# Side-chain substitutions in a helical minibinder against a Paenibacillus cupin protein

The starting design was a 73-residue minibinder that laid two helices against the strands of a cupin domain-containing protein from Paenibacillus. The target sequence used may represent one domain of that protein.

Target sequence: MNFKLMDLRNHLNELKEVEKNAYYEFLKVSSMSVGLYKLNKGELDKQKPHTEDEVYFIIEGEASFQNGDTITQISKGDVLFVEAHKDHRFFNITEDLTTLVFFSPAEHANK

Starting binder sequence: HNEEEEEEKIKKKMRRIAMLSGIIEFLAELEREAEEEGDEETAETAREIRSEFMRMLRIVEKELEALMEEMAQ

Predicted structure:
Amino acid sequence: MNFKLMDLRNHLNELKEVEKNAYYEFLKVSSMSVGLYKLNKGELDKQKPHTEDEVYFIIEGEASFQNGDTITQISKGDVLFVEAHKDHRFFNITEDLTTLVFFSPAEHANK
Amino acid sequence: HNEEEEEEKIKKKMRRIAMLSGIIEFLAELEREAEEEGDEETAETAREIRSEFMRMLRIVEKELEALMEEMAQ
Repeated sequence: MNFKLMDLRNHLNELKEVEKNAYYEFLKVSSMSVGLYKLNKGELDKQKPHTEDEVYFIIEGEASFQNGDTITQISKGDVLFVEAHKDHRFFNITEDLTTLVFFSPAEHANK
Repeated sequence: HNEEEEEEKIKKKMRRIAMLSGIIEFLAELEREAEEEGDEETAETAREIRSEFMRMLRIVEKELEALMEEMAQ
């Protein structure tokens, strides 16, 4: 499986012109899925809790991030953990936000 | 605190370590593939992101060690 991160960013930008909260999954295997998630400046993040653990890597942008009761400021290079079923959202997006998102079951699929 | 709560905290940290390890392996594969294609920009990006995840892995490992030490006392 081959991909170029810059090409995926360009694809996501084109998709975002017609969708709010644009998400593009480009890898899915039994233990993990990977995608790009984009929110424009000022956009409302309406995502709902997921049944998998999540990790975000901030490729670009600036925003506030709510993770349960905790609020942090985030920017390029930050790694964010979200536990399965936990409420979370980006807000106060001051620069268009692009994130790399990993979803994983918490345990091995060998059973 | 009871034993079930402490055990769940340990399991949570272990799940994070496993997930970070998978992400790091994925990025190493991405770097290798980009190098094979001569895509130096993608390879460098994968290395940089991987290094950030390696740093996070060390943090979570230290958190697990601290939790286990606290429970042993």

All structures were computed, and every statement about binding rests on a prediction for the interface, with nothing measured.

In the first helix, binder Met19, Leu20, Ile23, Phe26 and Leu30 covered a largely hydrophobic surface that included target Phe3, Leu27, Val55, Phe81 and Phe102. Binder Lys12 and Arg16 formed salt bridges with target Glu83, as did binder Arg15 with target Asp53. From the second helix, Ile49, Glu52, Phe53 and Met56 lay across the patch around target Phe57 and Val79. A script chose the substitutions, and each design was compared with its parent, the best design up to that point.

## 1. K12M and E52F

These substitutions replaced binder Lys12, which paired with target Glu83, and Glu52, which rested against target Phe57. The modelled interaction became much weaker, and the starting design remained the parent. No reliable pose emerged. A lost salt bridge or an ill-fitting ring at position 52 could each have been responsible.

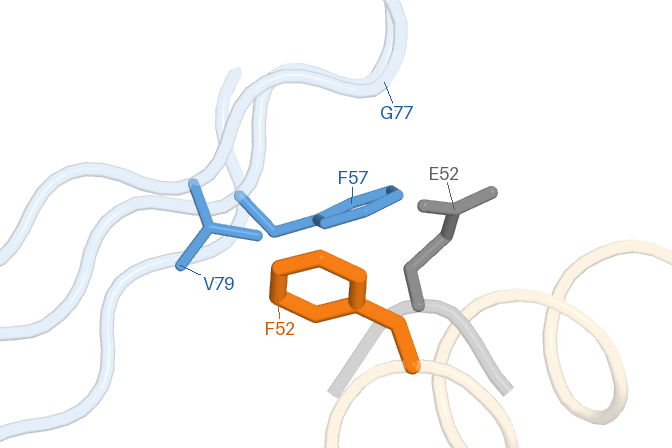
The E52F substitution near target Phe57, Gly77 and Val79, with the old side chain gray, the new one orange and target residues blue. These views use one predicted model apiece and draw its polar contacts as dashes; the text goes by what most predictions agree on, which may be fewer bonds.

## 2. R16S and E52L

Binder Arg16 lay on target Phe81 while pairing with Glu83, and Glu52 touched target Phe57. The calculation strongly disfavored replacing them with serine and leucine, and the design was dropped. Its placement was uncertain. Serine is probably too short to supply either of the arginine's contacts, although the leucine may also have contributed.

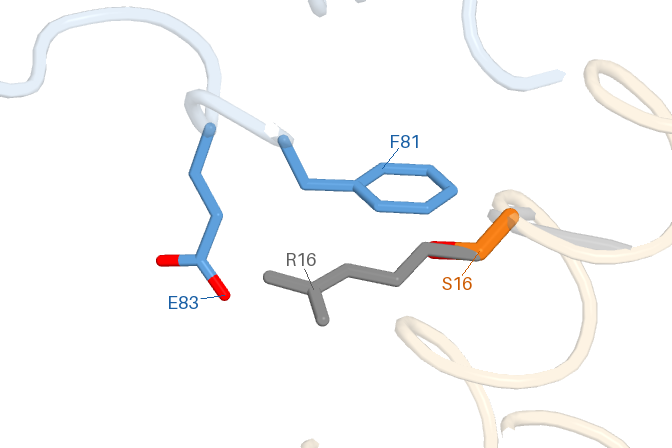
R16S, laid onto the parent's pose, beside target Phe81 and Glu83.

## 3. E52A and F53L

Both side chains were shortened here: binder Glu52, on target Phe57, and Phe53, which spanned target Val55, Phe57, Val79 and Phe102. The pair was predicted to be harmless but no advance, so the parent stayed. Ala52 still reached target Phe57, whereas Leu53 retained only target Val79. Elsewhere, binder Thr42 gained a hydrogen bond to the backbone of target Leu5, and binder Thr45 packed against that leucine, perhaps offsetting the losses.

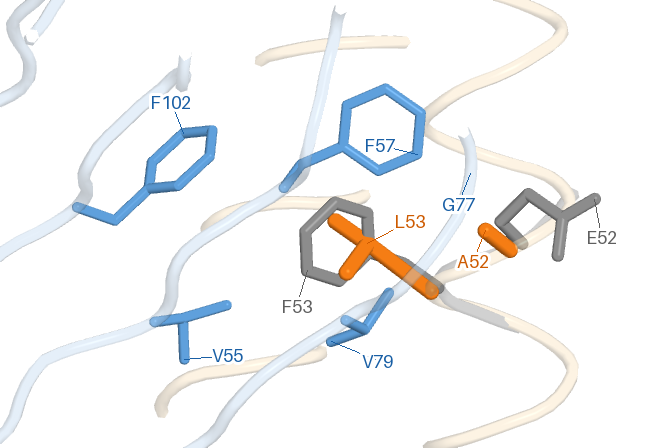
F53L and E52A among target Val55, Phe57, Val79 and Phe102.

## 4. K13T and M19A

Binder Lys13 had no persistent target contact, while Met19 stretched across target Asp53 to Val55 and Phe102 to Ser104. The design was a poorer predicted binder, could not be placed with confidence and was set aside. Reducing the well-buried methionine to a methyl group was the likelier cause, since this would leave hydrophobic surface uncovered.

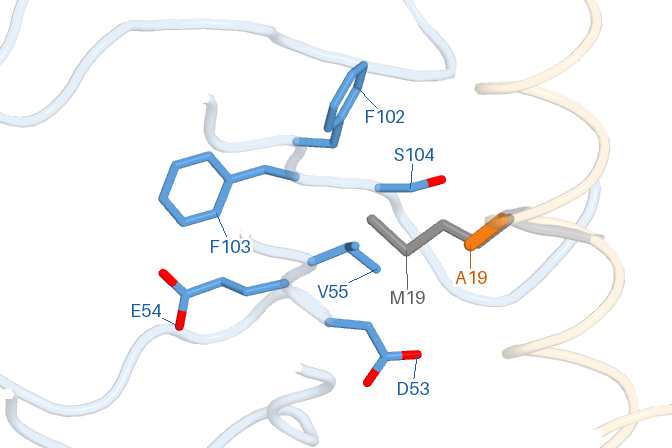
M19A, superimposed on the parent's pose, with target Asp53 to Val55 and Phe102 to Ser104.

## 5. R16F and M19V

This design exchanged binder Arg16, the partner of target Phe81 and Glu83, and Met19, which lay between the strands bearing target Val55 and Ser104. The modelled interaction grew stronger, and the design became the parent. Phe16 packed on target Phe81, and Val19 kept target Val55 and Ser104. Binder Lys12 also gained target Phe81, while binder Arg15 picked up a salt bridge to Glu83. Aromatic packing may thus have been gained with the acid still paired, and valine apparently offered enough bulk where alanine may not have.

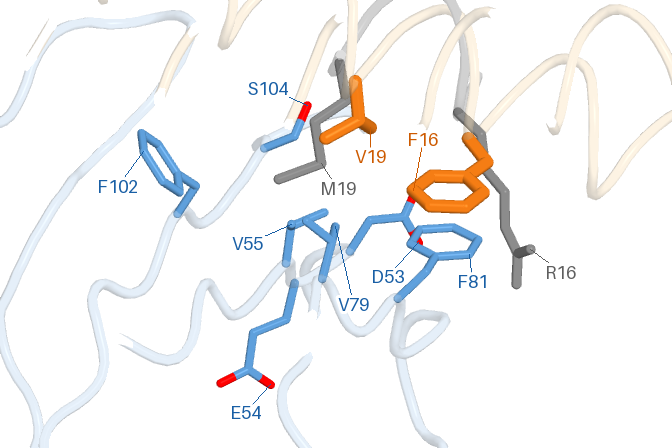
M19V and R16F against target Val55, Val79, Phe81, Phe102 and Ser104.

## 6. F16E and F26N

Polar residues replaced binder Phe16, on target Phe81, and Phe26, on target Leu27, Val34 and Phe102. The prediction worsened greatly, and neither substitution was kept. No dependable pose was found. Both changes would bring groups that prefer water against hydrophobic surface, and Glu16 might also be repelled by target Glu83.

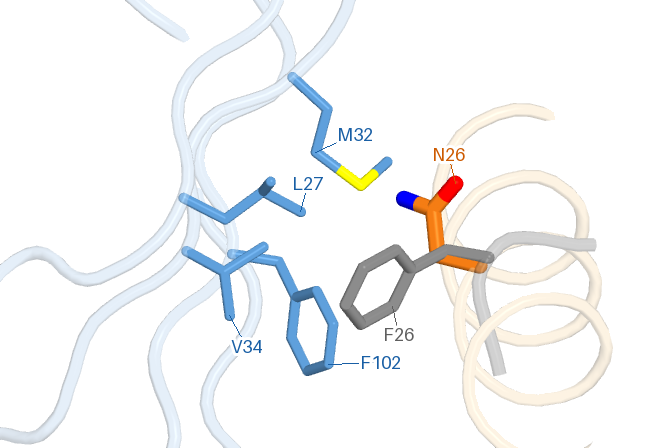
F26N, overlaid on the parent's pose, near target Leu27, Met32, Val34 and Phe102.

## 7. F53V and M56L

In the second helix, binder Phe53 covered target Val55, Phe57, Val79 and Phe102, and Met56 touched target Val79. Their replacement gave a far poorer predicted binder with no settled pose, leaving the parent unchanged. Leucine had been tolerated at position 53, so the shorter reach of valine was a plausible cause, though Leu56 was not tested alone.

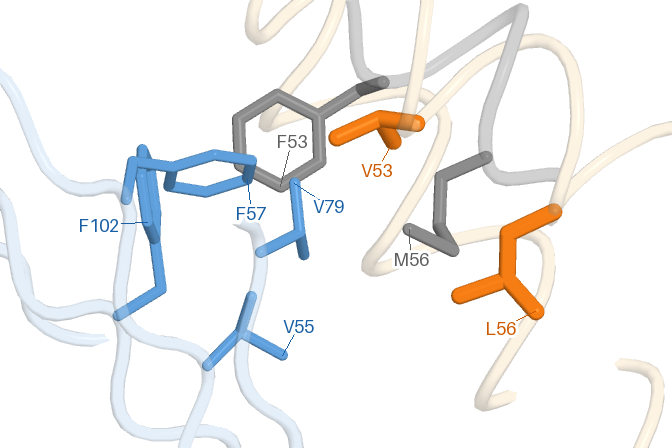
F53V and M56L facing target Val55, Phe57, Val79 and Phe102.

## 8. F16W and G22F

Bulk was added at binder Phe16, which contacted target Phe81, and at Gly22, which only grazed target Met32. These substitutions were predicted to be very harmful and were discarded. The binder had no convincing placement. Either large, rigid ring might have held the first helix away from the target.

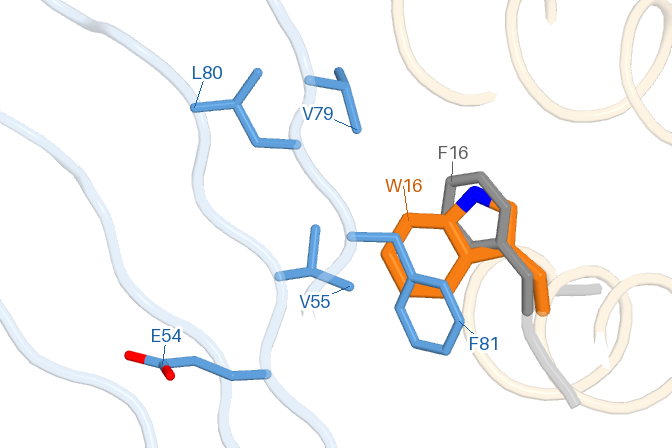
F16W, laid onto the parent's pose, near target Val55, Val79 and Phe81.

## 9. T42D and M56I

Binder Thr42 brushed target Phe3, Lys4 and Leu5, and Met56 rested on target Val79. With aspartate and isoleucine in their places, the modelled interaction weakened, and the parent was retained. Asp42 packed against target Lys4 and hydrogen-bonded to the Leu5 backbone, and Ile56 still met target Val79, but binder Lys12 lost target Phe81. These contacts did not clearly explain the decline.

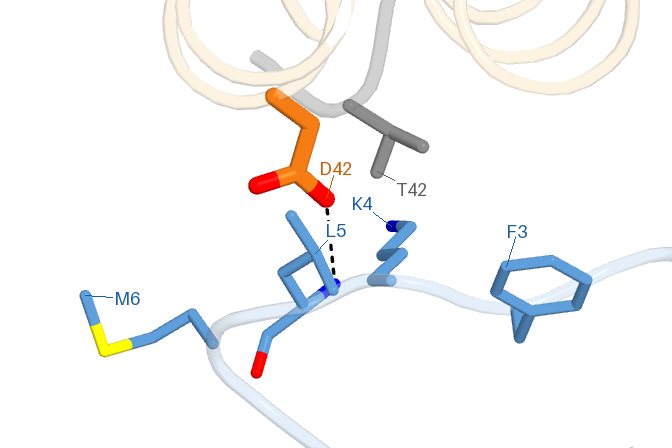
T42D beside target Phe3, Lys4, Leu5 and Met6.

## 10. R15K and F53R

Binder Arg15 bridged target Asp53 and Glu83, while Phe53 occupied the patch of target Val55, Phe57, Val79 and Phe102. This design was heavily disfavored by the calculation and went no further. Its pose was unresolved. Lysine preserved the charge at position 15, so placing a charged arginine in the hydrophobic patch seemed the more damaging step.

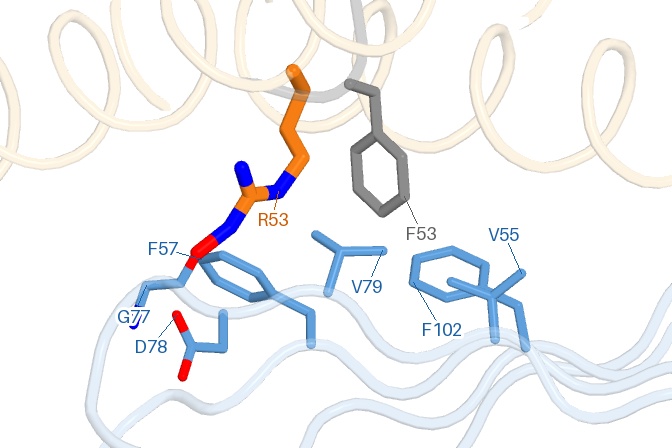
F53R near target Val55, Phe57, Val79 and Phe102.

## 11. F26L and I49F

A ring was removed at binder Phe26, which touched target Leu27, Val34 and Phe102, and another introduced at Ile49, which touched target Phe57. The result was a better predicted binder and the new parent. Leu26 lay against target Leu27 and Met32, and Phe49 extended across target Phe3, Phe57, Ile59 and Leu100. Binder Phe16 gained target Val79, although binder Phe53 lost target Val55. Fuller coverage of the hydrophobic surface by Phe49 was a likely reason, but the two substitutions were not separated.

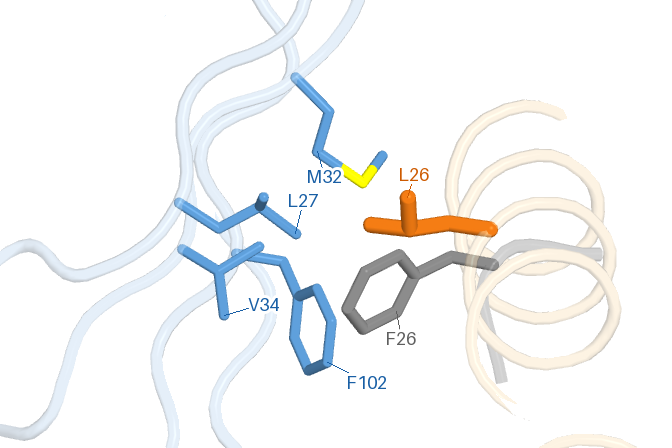
F26L with target Leu27, Met32, Val34 and Phe102.

## 12. I23W and L26F

Aromatic residues replaced binder Ile23, seated among target Met32, Val55 and Phe102, and Leu26, next to target Leu27 and Met32. Predicted binding fell sharply, so the parent stood. No trustworthy pose was obtained. Because earlier parents had accommodated Phe26, crowding by tryptophan at position 23 was the more probable explanation.

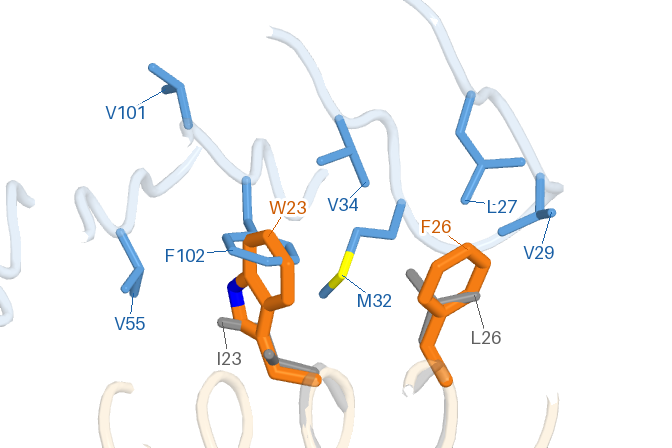
I23W and L26F, superimposed on the parent's pose, near target Leu27, Met32, Val55 and Phe102.

## 13. G22K and T45E

Charges were introduced at binder Gly22, in marginal contact with target Met32, and Thr45, which had no stable target partner. The calculation favored this design, and it became the parent. Lys22 packed along target Met32 and hydrogen-bonded to Ser104, while Glu45 packed on target Leu5 and hydrogen-bonded to its backbone. Both probably suited the rim of the interface, where a flexible chain can cover nonpolar surface and still present a polar tip.

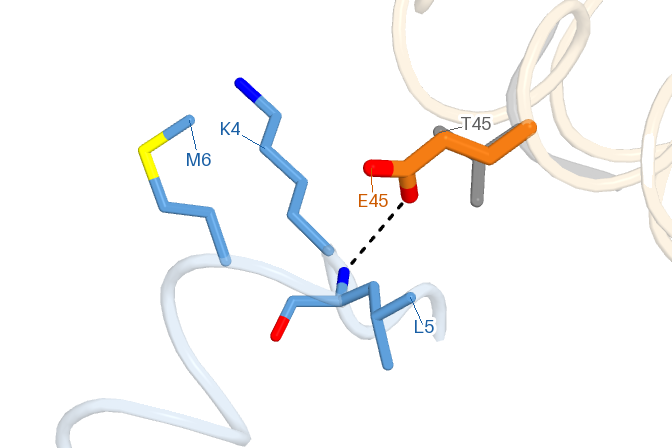
T45E beside target Lys4, Leu5 and Met6.

## 14. M14K and E33Q

Neither binder Met14 nor Glu33 made a lasting contact with the target. Their substitution left the modelled interaction essentially unchanged and was not carried forward. Lys14 remained without a partner, and Gln33 only skimmed target Met1, consistent with both positions lying outside the main interface.

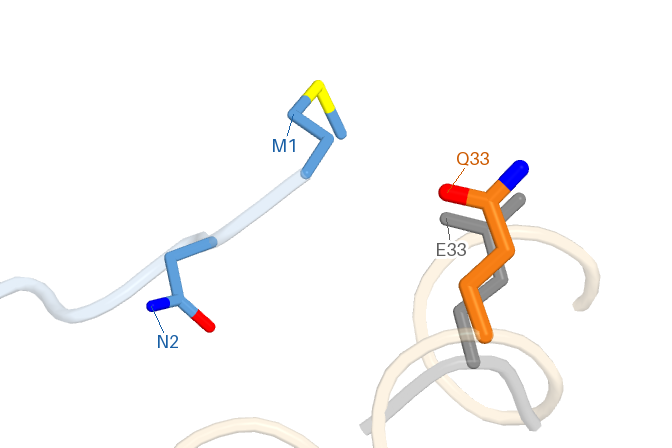
E33Q near target Met1 and Asn2.

## 15. K12Y and F53T

Binder Lys12 lay against target Phe81 and Glu83, and Phe53 against target Phe57, Val79 and Phe102. The substitutions were predicted to be harmful and were not adopted. Tyr12 kept both neighbors and added a hydrogen bond to the backbone of target Phe81, but Thr53 reached only target Phe57. Nearby, binder Phe49 exchanged target Leu5 for Phe102, and binder Glu52 lost target Phe57. Thinner packing at position 53 may have outweighed the new bond and other contacts gained at the rim.

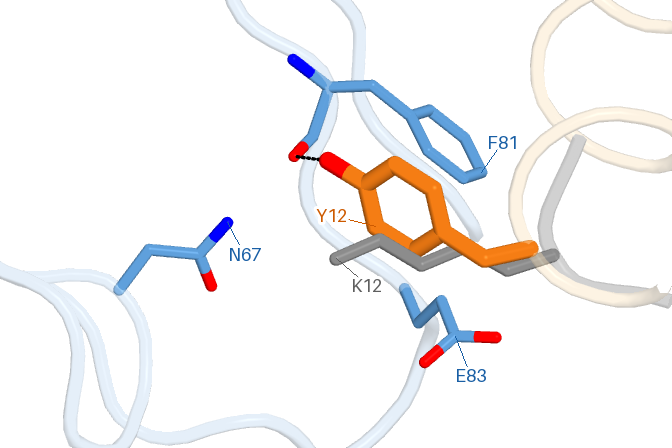
K12Y with target Asn67, Phe81 and Glu83.

## 16. F16D and E52D

Aspartate replaced both binder Phe16, which now covered target Val55, Val79 and Phe81, and Glu52, on target Phe57. The modelled interaction was far weaker, and the parent was kept. No clear pose remained. As with glutamate earlier, an acid at position 16 probably suited neither the hydrophobic patch nor the nearby target Glu83.

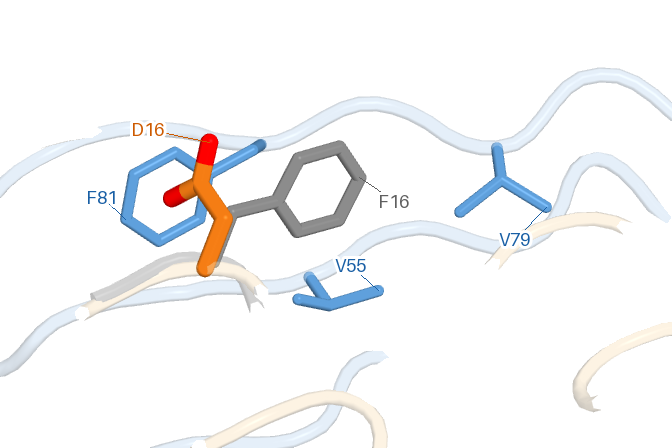
F16D, overlaid on the parent's pose, with target Val55, Val79 and Phe81.

## 17. E37K and E45D

Binder Glu37 lightly touched target Asn2, and Glu45 held target Leu5 through packing and a backbone hydrogen bond. The calculation was indifferent to this pair, and the parent stayed in place. Lys37 merely brushed target Met1. Asp45 packed on target Phe3 and preserved the hydrogen bond, suggesting that either acid could serve.

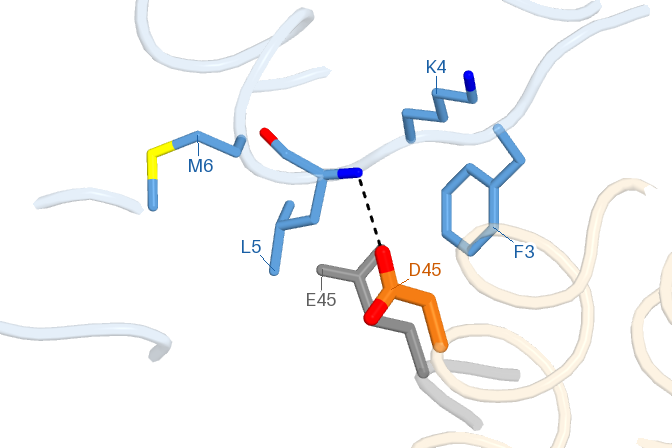
E45D beside target Phe3, Lys4, Leu5 and Met6.

## The final design and what the target favored

Design 13 was the best overall, carrying R16F, M19V, G22K, F26L, T45E and I49F. It was a far better predicted binder than the start, and its interface was modelled with confidence.

Final binder sequence: HNEEEEEEKIKKKMRFIAVLSKIIELLAELEREAEEEGDEETAEEAREFRSEFMRMLRIVEKELEALMEEMAQ

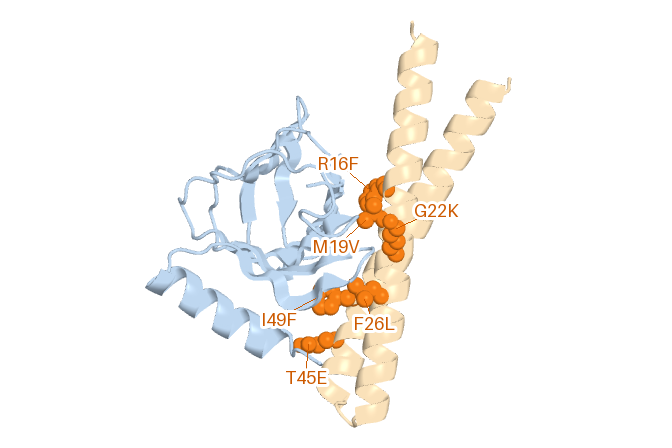
The final complex, with the target pale blue, the binder pale orange and side chains that differ from the start as orange spheres.

Because substitutions came in pairs, the preferences of single positions remained inferences. The predictions favored a hydrophobic core of well-matched side chains. In the first helix, this meant binder Phe16 over target Val55, Val79 and Phe81, followed by medium aliphatic residues: Val19 and Ile23 around target Val55, and Leu26 by target Leu27 and Met32. In the second, binder Phe49 and Phe53 covered target Phe57, Val79, Leu100 and Phe102, with leucine tolerated at 53 alongside Ala52.

At the rim, the favored designs had binder Arg15 paired with target Asp53, a flexible Lys22 reaching target Ser104, and an acid at position 45 bonding to the target Leu5 backbone. Binder positions 14, 33 and 37 appeared to matter little.

The predictions argued against serine or acids at binder position 16, alanine at 19, asparagine at 26, and valine, threonine or arginine at 53. They also disfavored designs with tryptophan at 16 or 23, or phenylalanine at 22 or 52. Overall, they favored filling the hydrophobic face without crowding it and keeping charged groups at its edges.